# Reading a minibinder's interface, one swap at a time

A proline in a loop, flanked by a histidine and a leucine, is the landmark of this binding site, which also takes in a glycine-rich turn, a strand and a helical face. The target is an HTH marR-type domain-containing protein from Actinomycetes, or possibly one domain of it.

Target sequence: MCQGGAVSDDDLPFLLLAAGNAVVESVQSAMQAHGFEDIRPAHGFAFVRISGPGCTLVDLAEHMGMTKQSTSTLVAELERKGYVARSPHPLDGRAFLIQLTERGVAATVAATEATSGVVRRWRRELGAGHVEALTADLRVIAREGRVRPTW

Starting binder: MRERERERRRQILENLIKNQIRIALRVIERIDKIIEENPSTSESIRNAKEELIRLIEELLSAIEEGDYEGIREIQTELFRAIVDALIAVRRASE

This is the structural model for those sequences.
Amino acid sequence: MCQGGAVSDDDLPFLLLAAGNAVVESVQSAMQAHGFEDIRPAHGFAFVRISGPGCTLVDLAEHMGMTKQSTSTLVAELERKGYVARSPHPLDGRAFLIQLTERGVAATVAATEATSGVVRRWRRELGAGHVEALTADLRVIAREGRVRPTW
Amino acid sequence: MRERERERRRQILENLIKNQIRIALRVIERIDKIIEENPSTSESIRNAKEELIRLIEELLSAIEEGDYEGIREIQTELFRAIVDALIAVRRASE
């Protein structure tokens, strides 16, 4: 963890990254355990945006912080692997709506359960009140950042 | 909007929603089996079933009205309900 029970300002950025990595590792492990080993945790971030009613390629590119071309390549890969499907957009005949397939939903559930499991462990270890306070603080300080999955 | 375009849009919307409804119905079937095998199962699993049914009914009504914006909101809620229900089903099976 950190130096002998003392915490400095230099430790906090490192500890935040370590906590984030624990979540990523839990998601990866869950993906492998449920047979979704052909996708990366970054794909889980894409599934969040694609979930529900779906989204356009432009929407997804913005969410991922990626170029339209890179996003198109990602979507083609996910479609080939059976996680997403493209359909005509109901309001714009020149656009496609990207939606999760049943396999994409199952992968999203596995990832969601893994992340919830990590947070539930943190609640047991820290207390629910401390996790609530941490969440509130992170909402303030993460406001200017964007999650850019490199993993 | 021309009548032909309205019918095409309705058909596209119905196809988009069919997959979600199918998944939700499969989850309801799994919940029903859990309840049948263990009638004392938690209230949370019963609440998950009720929420799925409510949202399916709202979605079907929204299709009838052709309200695309209402459909998108309900689809978002139904997705969350499906995920929550599947997690509850896994926990009840452990």
């Amino acid at each position: 963890m950190c130096q002998g029970g003392a915490v400095s300002d230099d430790d906090l950025p490192f500890l935040l990254l370590a906590a984030g990595n624990a979540v990523v590792e839990s998601v990866q492990s869950a993906m492998q355990a449920h047979g979704f080993e052909d996708i990366r945790p970054a794909h889980g971030f894409a599934f969040v945006r694609i979930s529900g009613p779906g989204c356009t390629l432009v929407d997804l590119a913005e969410h991922m912080g990626m170029t339209k071309q890179s996003t198109s390549t990602l979507v083609a890969e996910l479609e080939r692997k059976g996680y997403v499907a493209r359909s005509p957009h109901p309001l714009d005949g020149r656009a496609f709506l990207i939606q999760l397939t049943e396999r994409g939903v199952a992968a999203t559930v596995a990832a969601t359960e893994a992340t919830s499991g990590v947070v539930r462990r943190w609640r047991r270890e820290l207390g629910a009140g401390h996790v609530e306070a941490l969440t509130a603080d992170l909402r303030v300080i993460a406001r200017e950042g964007r999650v850019r999955p490199t993993w | 909007m021309r009548e032909r375009e309205r019918e095409r849009r309705r058909q596209i919307l119905e196809n988009l929603i069919k997959n979600q409804i199918r998944i939700a119905l499969r989850v309801i079937e799994r919940i029903d089996k859990i309840i049948e095998e263990n009638p004392s199962t938690s209230e949370s699993i019963r609440n998950a079933k009720e929420e799925l049914i409510r949202l399916i009914e709202e979605l079907l009504s929204a299709i009838e009205e052709g309200d695309y914006e209402g459909i998108r909101e309900i689809q978002t809620e139904l997705f969350r309900a499906i995920v929550d229900a599947l997690i509850a089903v896994r926990r009840a099976s452990e």

This 94-residue binder meets the target with its first and third helices. All structures and changes in binding here are computed, not measured. Each round makes one swap in the current lead, the best binder so far.

## Round 1: L16F

Problem: Leu16, in the binder's first helix, rests against target Pro90, Leu97 and Gln99. Is L16F predicted to be affinity-enhancing, affinity-reducing or affinity-neutral?

Solution: Affinity-reducing, by prediction, so the starting design remains the current lead. Phe16 keeps Leu97 and Gln99 but loses Pro90. The rigid ring may fit less well in this particular setting.

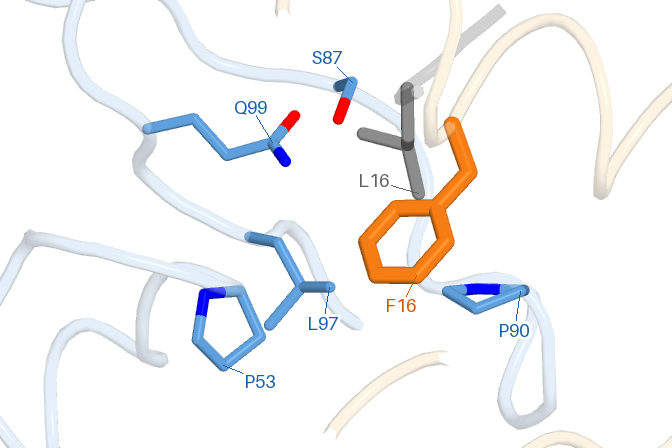
L16F, with the old side chain in gray, the new one in orange, and target residues including Pro90, Leu97 and Gln99 in blue. The close-ups each come from a single predicted structure, whose polar contacts are dashed; the text counts only contacts that most of the models share.

## Round 2: I23H

Problem: Binder Ile23, in the first helix, lies against target Glu102. What does I23H do to predicted binding?

Solution: Nothing notable; predicted binding holds steady, and the swap is dropped. His23 touches Glu102 and also target Val105, while binder Leu16 loses target Gln99. The gain and loss may cancel.

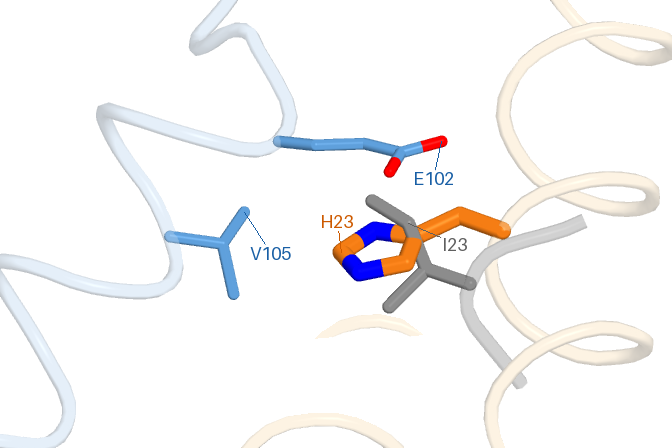
I23H beside target Glu102 and Val105.

## Round 3: R9L

Problem: Binder Arg9, early in the first helix, leans on target Pro90 and Leu91. Is R9L a predicted improvement over the current lead?

Solution: No, it's on par, and is not kept. Leu9 only grazes Pro90, and binder Ile12 loses target Pro88. These peripheral contacts seem to contribute little.

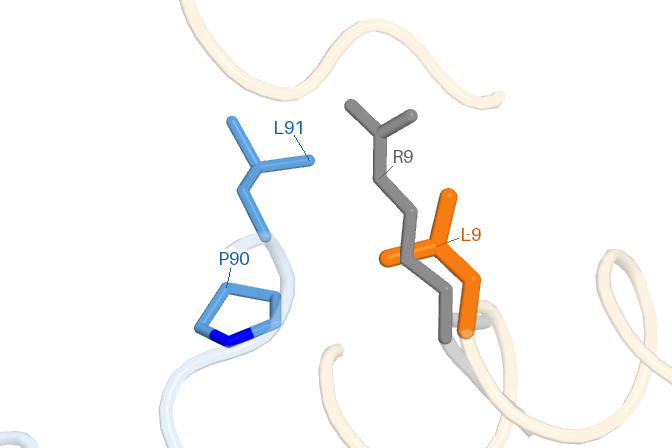
R9L beside target Pro90 and Leu91.

## Round 4: Q75D

Problem: Gln75, in the binder's third helix, sits against target Pro53 in the turn. What's the verdict on Q75D?

Solution: Unfavourable, with much weaker predicted binding, so Gln75 stays. No reliable bound arrangement emerges. Aspartate probably brings a poorly compensated charge to the nonpolar proline ring, with less chain available to cover it.

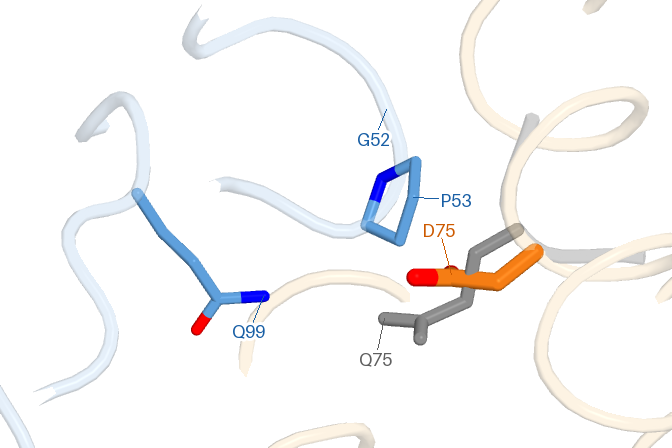
Q75D near target Gly52, Pro53 and Gln99.

## Round 5: R91Q

Problem: Binder Arg91, at the end of the third helix, lies near another positive charge, target Arg120. Is R91Q predicted to enhance affinity, reduce it or leave it unchanged?

Solution: It is predicted to be affinity-neutral and is set aside. Gln91 removes the charge pairing and brushes target Glu113, while binder Leu16 loses target Gln99. Water may already screen the repulsion, leaving little to gain.

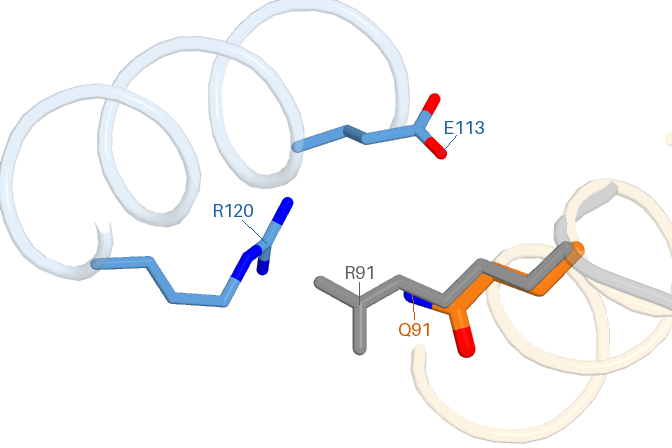
R91Q near target Glu113 and Arg120.

## Round 6: Q20N

Problem: Binder Gln20, in the first helix, makes only glancing contact with target Gly52. What does Q20N do to predicted binding?

Solution: It weakens predicted binding sharply and is discarded. The complex cannot be modelled with confidence, and so light a contact does not explain the loss. Asparagine's shorter reach or poorer helix-forming tendency could be responsible.

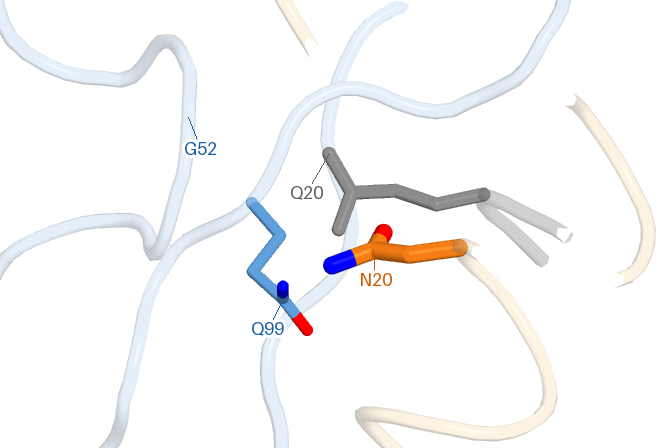
Q20N near target Gly52 and Gln99.

## Round 7: L16K

Problem: Binder Leu16 still nestles against target Pro90, Leu97 and Gln99. Is L16K a predicted improvement over the current lead?

Solution: No, it's a large predicted step backward, and leucine stays. The variant has no dependable placement on the target. This largely nonpolar patch probably accommodates a charge far less readily than leucine or phenylalanine.

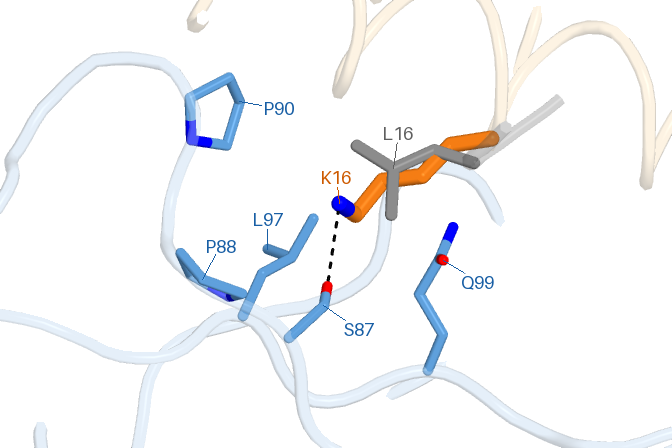
L16K among target residues including Pro90, Leu97 and Gln99.

## Round 8: I12K

Problem: Binder Ile12, in the first helix, touches target Pro88 and Pro90. What's the verdict on I12K?

Solution: Favourable: predicted binding improves, and this variant becomes the current lead. Lys12 keeps Pro90 but gives up Pro88. Binder Leu16 trades its packing against target Gln99 for a backbone hydrogen bond with it. Lysine's hydrocarbon stem may cover the proline while its charged tip stays in water, letting the helix settle differently.

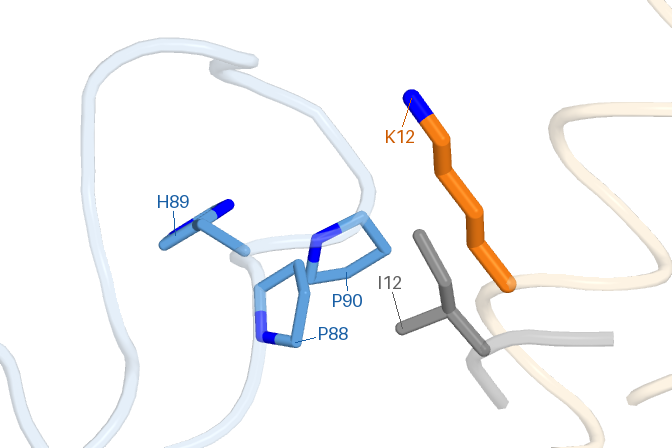
I12K beside target Pro88, His89 and Pro90.

## Round 9: F79H

Problem: Binder Phe79, midway along the third helix, contacts target Ser51, Gly52, Leu100 and Thr108. Is F79H predicted to be affinity-enhancing, affinity-reducing or affinity-neutral?

Solution: Affinity-enhancing, by prediction, so it joins I12K in the current lead. His79 retains only Ser51 and Gly52. Binder Arg9, Leu13 and Leu16 also lose target Leu91, Pro90 and Leu97, respectively. The contacts do not explain the gain, though a smaller, more polar ring may suit the turn's exposed backbone.

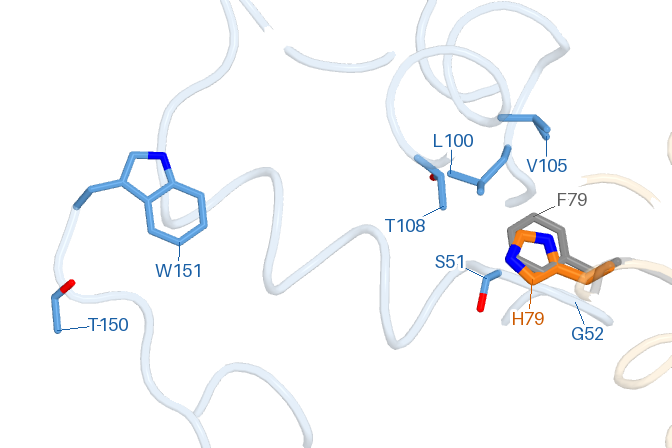
F79H among target residues including Ser51, Gly52, Leu100 and Thr108.

## Round 10: V83Y

Problem: Binder Val83, in the third helix, fits against Val109 and Thr112 on the target's helical face. What does V83Y do to predicted binding?

Solution: It greatly weakens predicted binding, so valine stays. No trustworthy complex results. Closely packed helices leave little spare room, and tyrosine is probably too bulky.

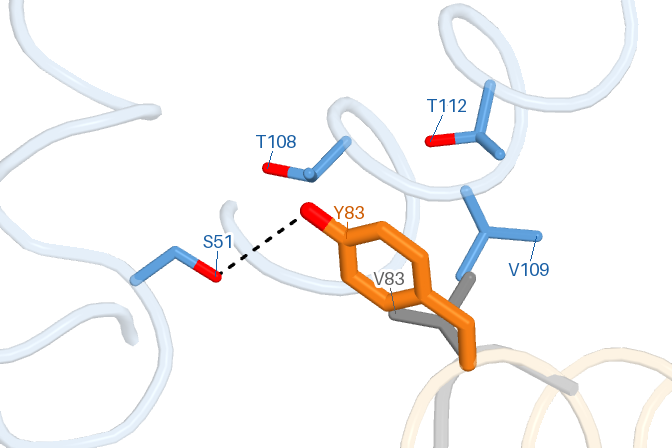
V83Y facing target Ser51, Thr108, Val109 and Thr112.

## Round 11: Q75M

Problem: Binder Gln75 still rests on target Pro53. Is Q75M a predicted improvement over the current lead?

Solution: Yes, a predicted improvement, and it is carried forward with I12K and F79H. Met75 covers both Gly52 and Pro53. Binder Leu13 regains target Pro90 as Leu16 loses it, and binder Tyr68 now packs against and hydrogen-bonds to target His89. Together with Q75D, this suggests that the turn prefers a long, nonpolar side chain here.

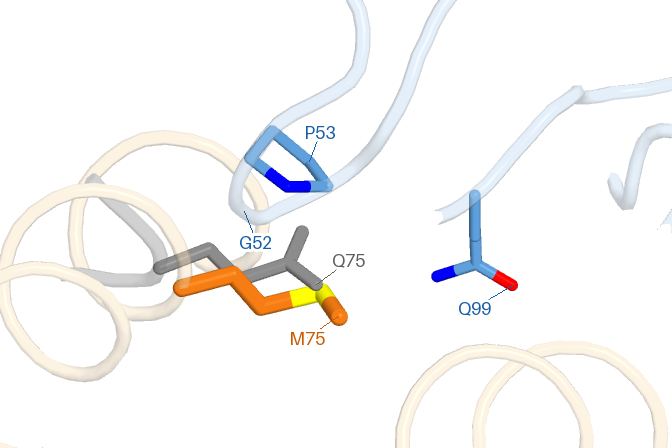
Q75M near target Gly52, Pro53 and Gln99.

## Round 12: N19R

Problem: Binder Asn19, in the first helix, hydrogen-bonds to the backbone of target Leu100. What's the verdict on N19R?

Solution: Neutral. Predicted binding is unchanged, and Asn19 stays. Arg19 merely skims target Ala85, Leu100 and Thr101, and binder Tyr68 loses its hydrogen bond to target His89. The lost bonds appear dispensable here, or loosely compensated by the longer side chain.

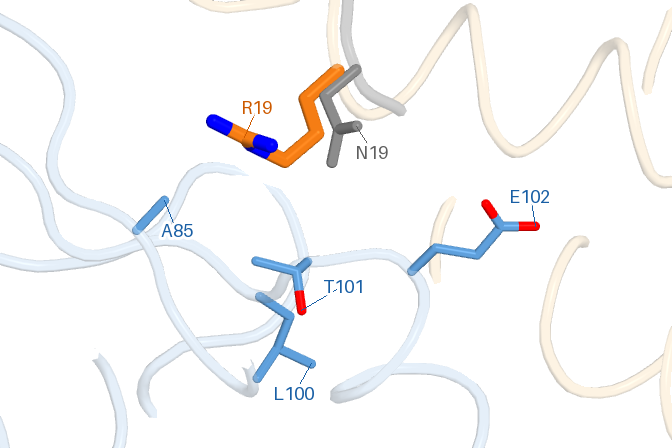
N19R near target Ala85, Leu100, Thr101 and Glu102.

## Round 13: E77K

Problem: Binder Glu77, in the third helix, has no lasting contact with the target. Is E77K predicted to enhance affinity, reduce it or leave it unchanged?

Solution: It is predicted to reduce affinity greatly and is dropped. Lys77 makes no stable target contact either. Binder Arg9 regains target Leu91, while binder Arg72 loses a hydrogen bond to the backbone of target Gly54. The cause is probably indirect: reversing the charge may disturb the binder's own helices or its overall electrostatics.

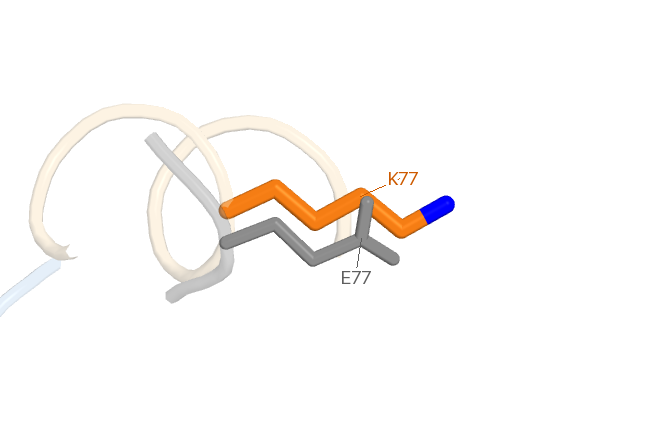
E77K, with no target residue close enough to be drawn.

## Round 14: R90M

Problem: Binder Arg90, late in the third helix, hydrogen-bonds to target His34 and lies against target Glu113, forming a salt bridge. What does R90M do to predicted binding?

Solution: Nothing notable; predicted binding holds steady, and arginine stays. Met90 keeps only the packing against Glu113. Polar interactions at an interface's edge compete with water, which may explain why losing them costs so little.

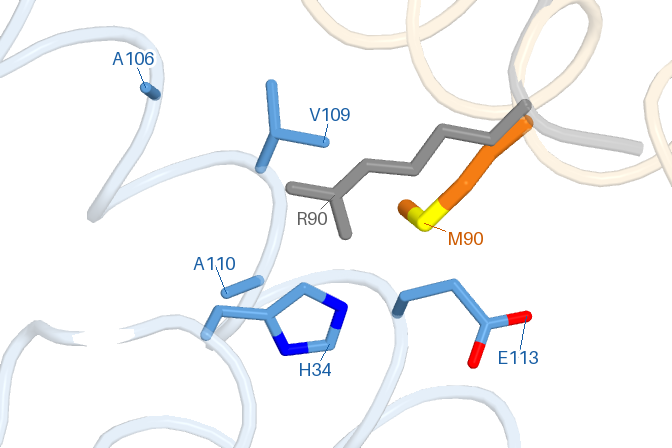
R90M among target residues including His34, Val109 and Glu113.

## Round 15: R80K

Problem: Binder Arg80, in the third helix, makes no consistent contact with the target. Is R80K a predicted improvement over the current lead?

Solution: No, it's on par, and is set aside. Lys80 likewise finds no regular partner on the target. Keeping a long, positive side chain presumably leaves the surroundings much as they were.

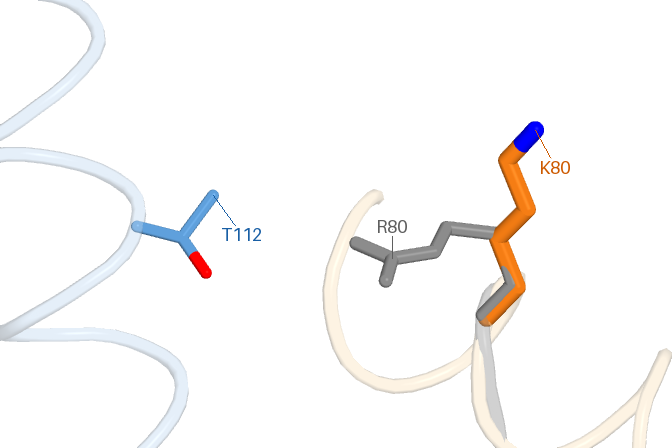
R80K near target Thr112.

## Round 16: I87Y

Problem: Binder Ile87, in the third helix, presses against target Thr112 and Glu113. What's the verdict on I87Y?

Solution: Unfavourable, with far weaker predicted binding, so isoleucine stays. The variant's position on the target is uncertain. As at binder position 83, one helical turn away, tyrosine probably crowds the target's helix.

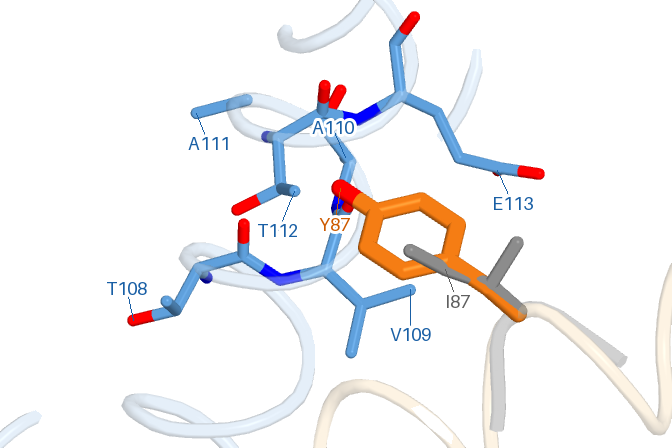
I87Y laid onto the earlier design's pose, beside target residues including Val109, Thr112 and Glu113.

## Round 17: Y68F

Problem: Binder Tyr68, early in the third helix, lies against target His89, Pro90 and Leu91 and hydrogen-bonds to His89. Is Y68F predicted to be affinity-enhancing, affinity-reducing or affinity-neutral?

Solution: Affinity-reducing, by prediction, so tyrosine stays. Phe68 preserves the packing but lacks the hydrogen bond, and binder Arg72 loses its bond to target Gly54. The hydroxyl may help position this end of the helix. The His89 bond alone may not explain the result, since N19R loses it without a predicted penalty.

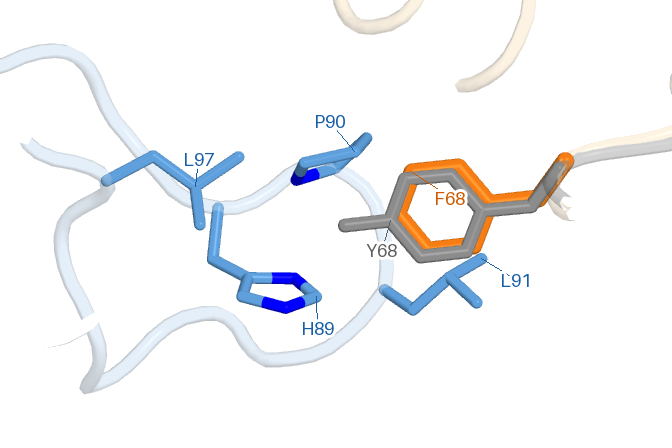
Y68F beside target His89, Pro90, Leu91 and Leu97.

## Round 18: L16F

Problem: In the current lead, binder Leu16 makes a backbone hydrogen bond with target Gln99. What does L16F do to predicted binding in this setting?

Solution: Nothing notable; predicted binding holds steady, and leucine stays. Phe16 keeps the bond and adds packing against target Pro53, Pro90 and Leu97. The same swap is unfavourable in round 1, so the intervening changes may have made room for the ring without making it an advantage.

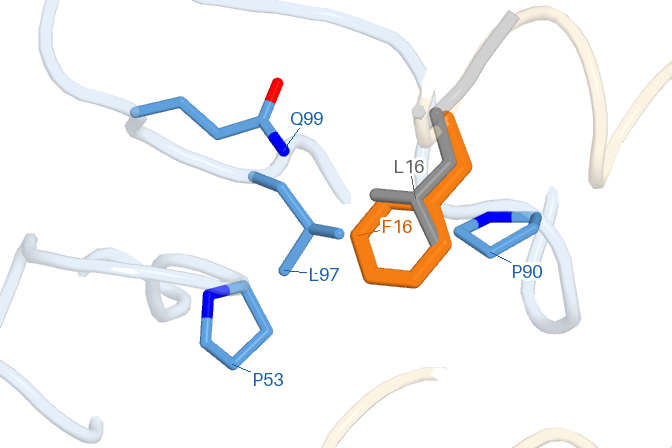
L16F among target Pro53, Pro90, Leu97 and Gln99.

## What this target wants from a binder

The best design overall carries I12K, F79H and Q75M. It is predicted to bind far better than the starting design, with a confidently modelled interface.

Final binder: MRERERERRRQKLENLIKNQIRIALRVIERIDKIIEENPSTSESIRNAKEELIRLIEELLSAIEEGDYEGIREIMTELHRAIVDALIAVRRASE

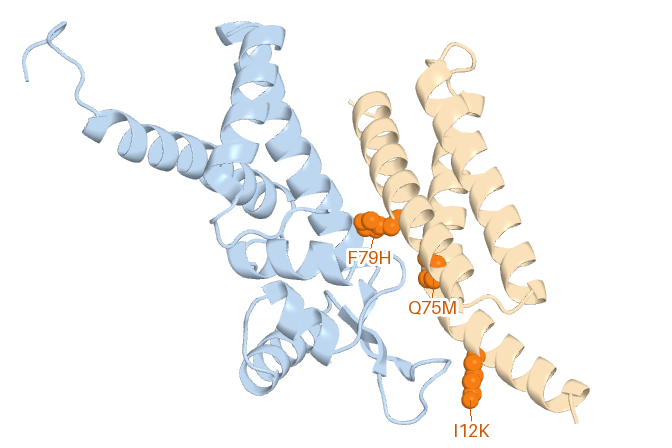
The whole final complex, with the target in pale blue, the binder in pale orange and the side chains that differ from the start as orange spheres.

At the target's Pro90 loop, the predictions favour lysine over isoleucine at binder position 12, and tyrosine over phenylalanine at 68. Binder position 16, near the target's strand, does best with a hydrophobic residue, leucine being the more consistent choice. At the turn from target Ser51 to Gly54, they favour methionine at binder position 75 and histidine at 79, with Arg72 reaching the target's backbone. Against the target's helical face, they favour keeping the compact, branched Val83 and Ile87.

Binder positions 9, 19, 23, 80, 90 and 91 tolerate the swaps tried, without predicted gain. The predictions argue against lysine at 16, aspartate at 75 and tyrosine at 83 or 87. They also favour leaving binder Gln20 and Glu77 alone, although neither makes much direct contact with the target.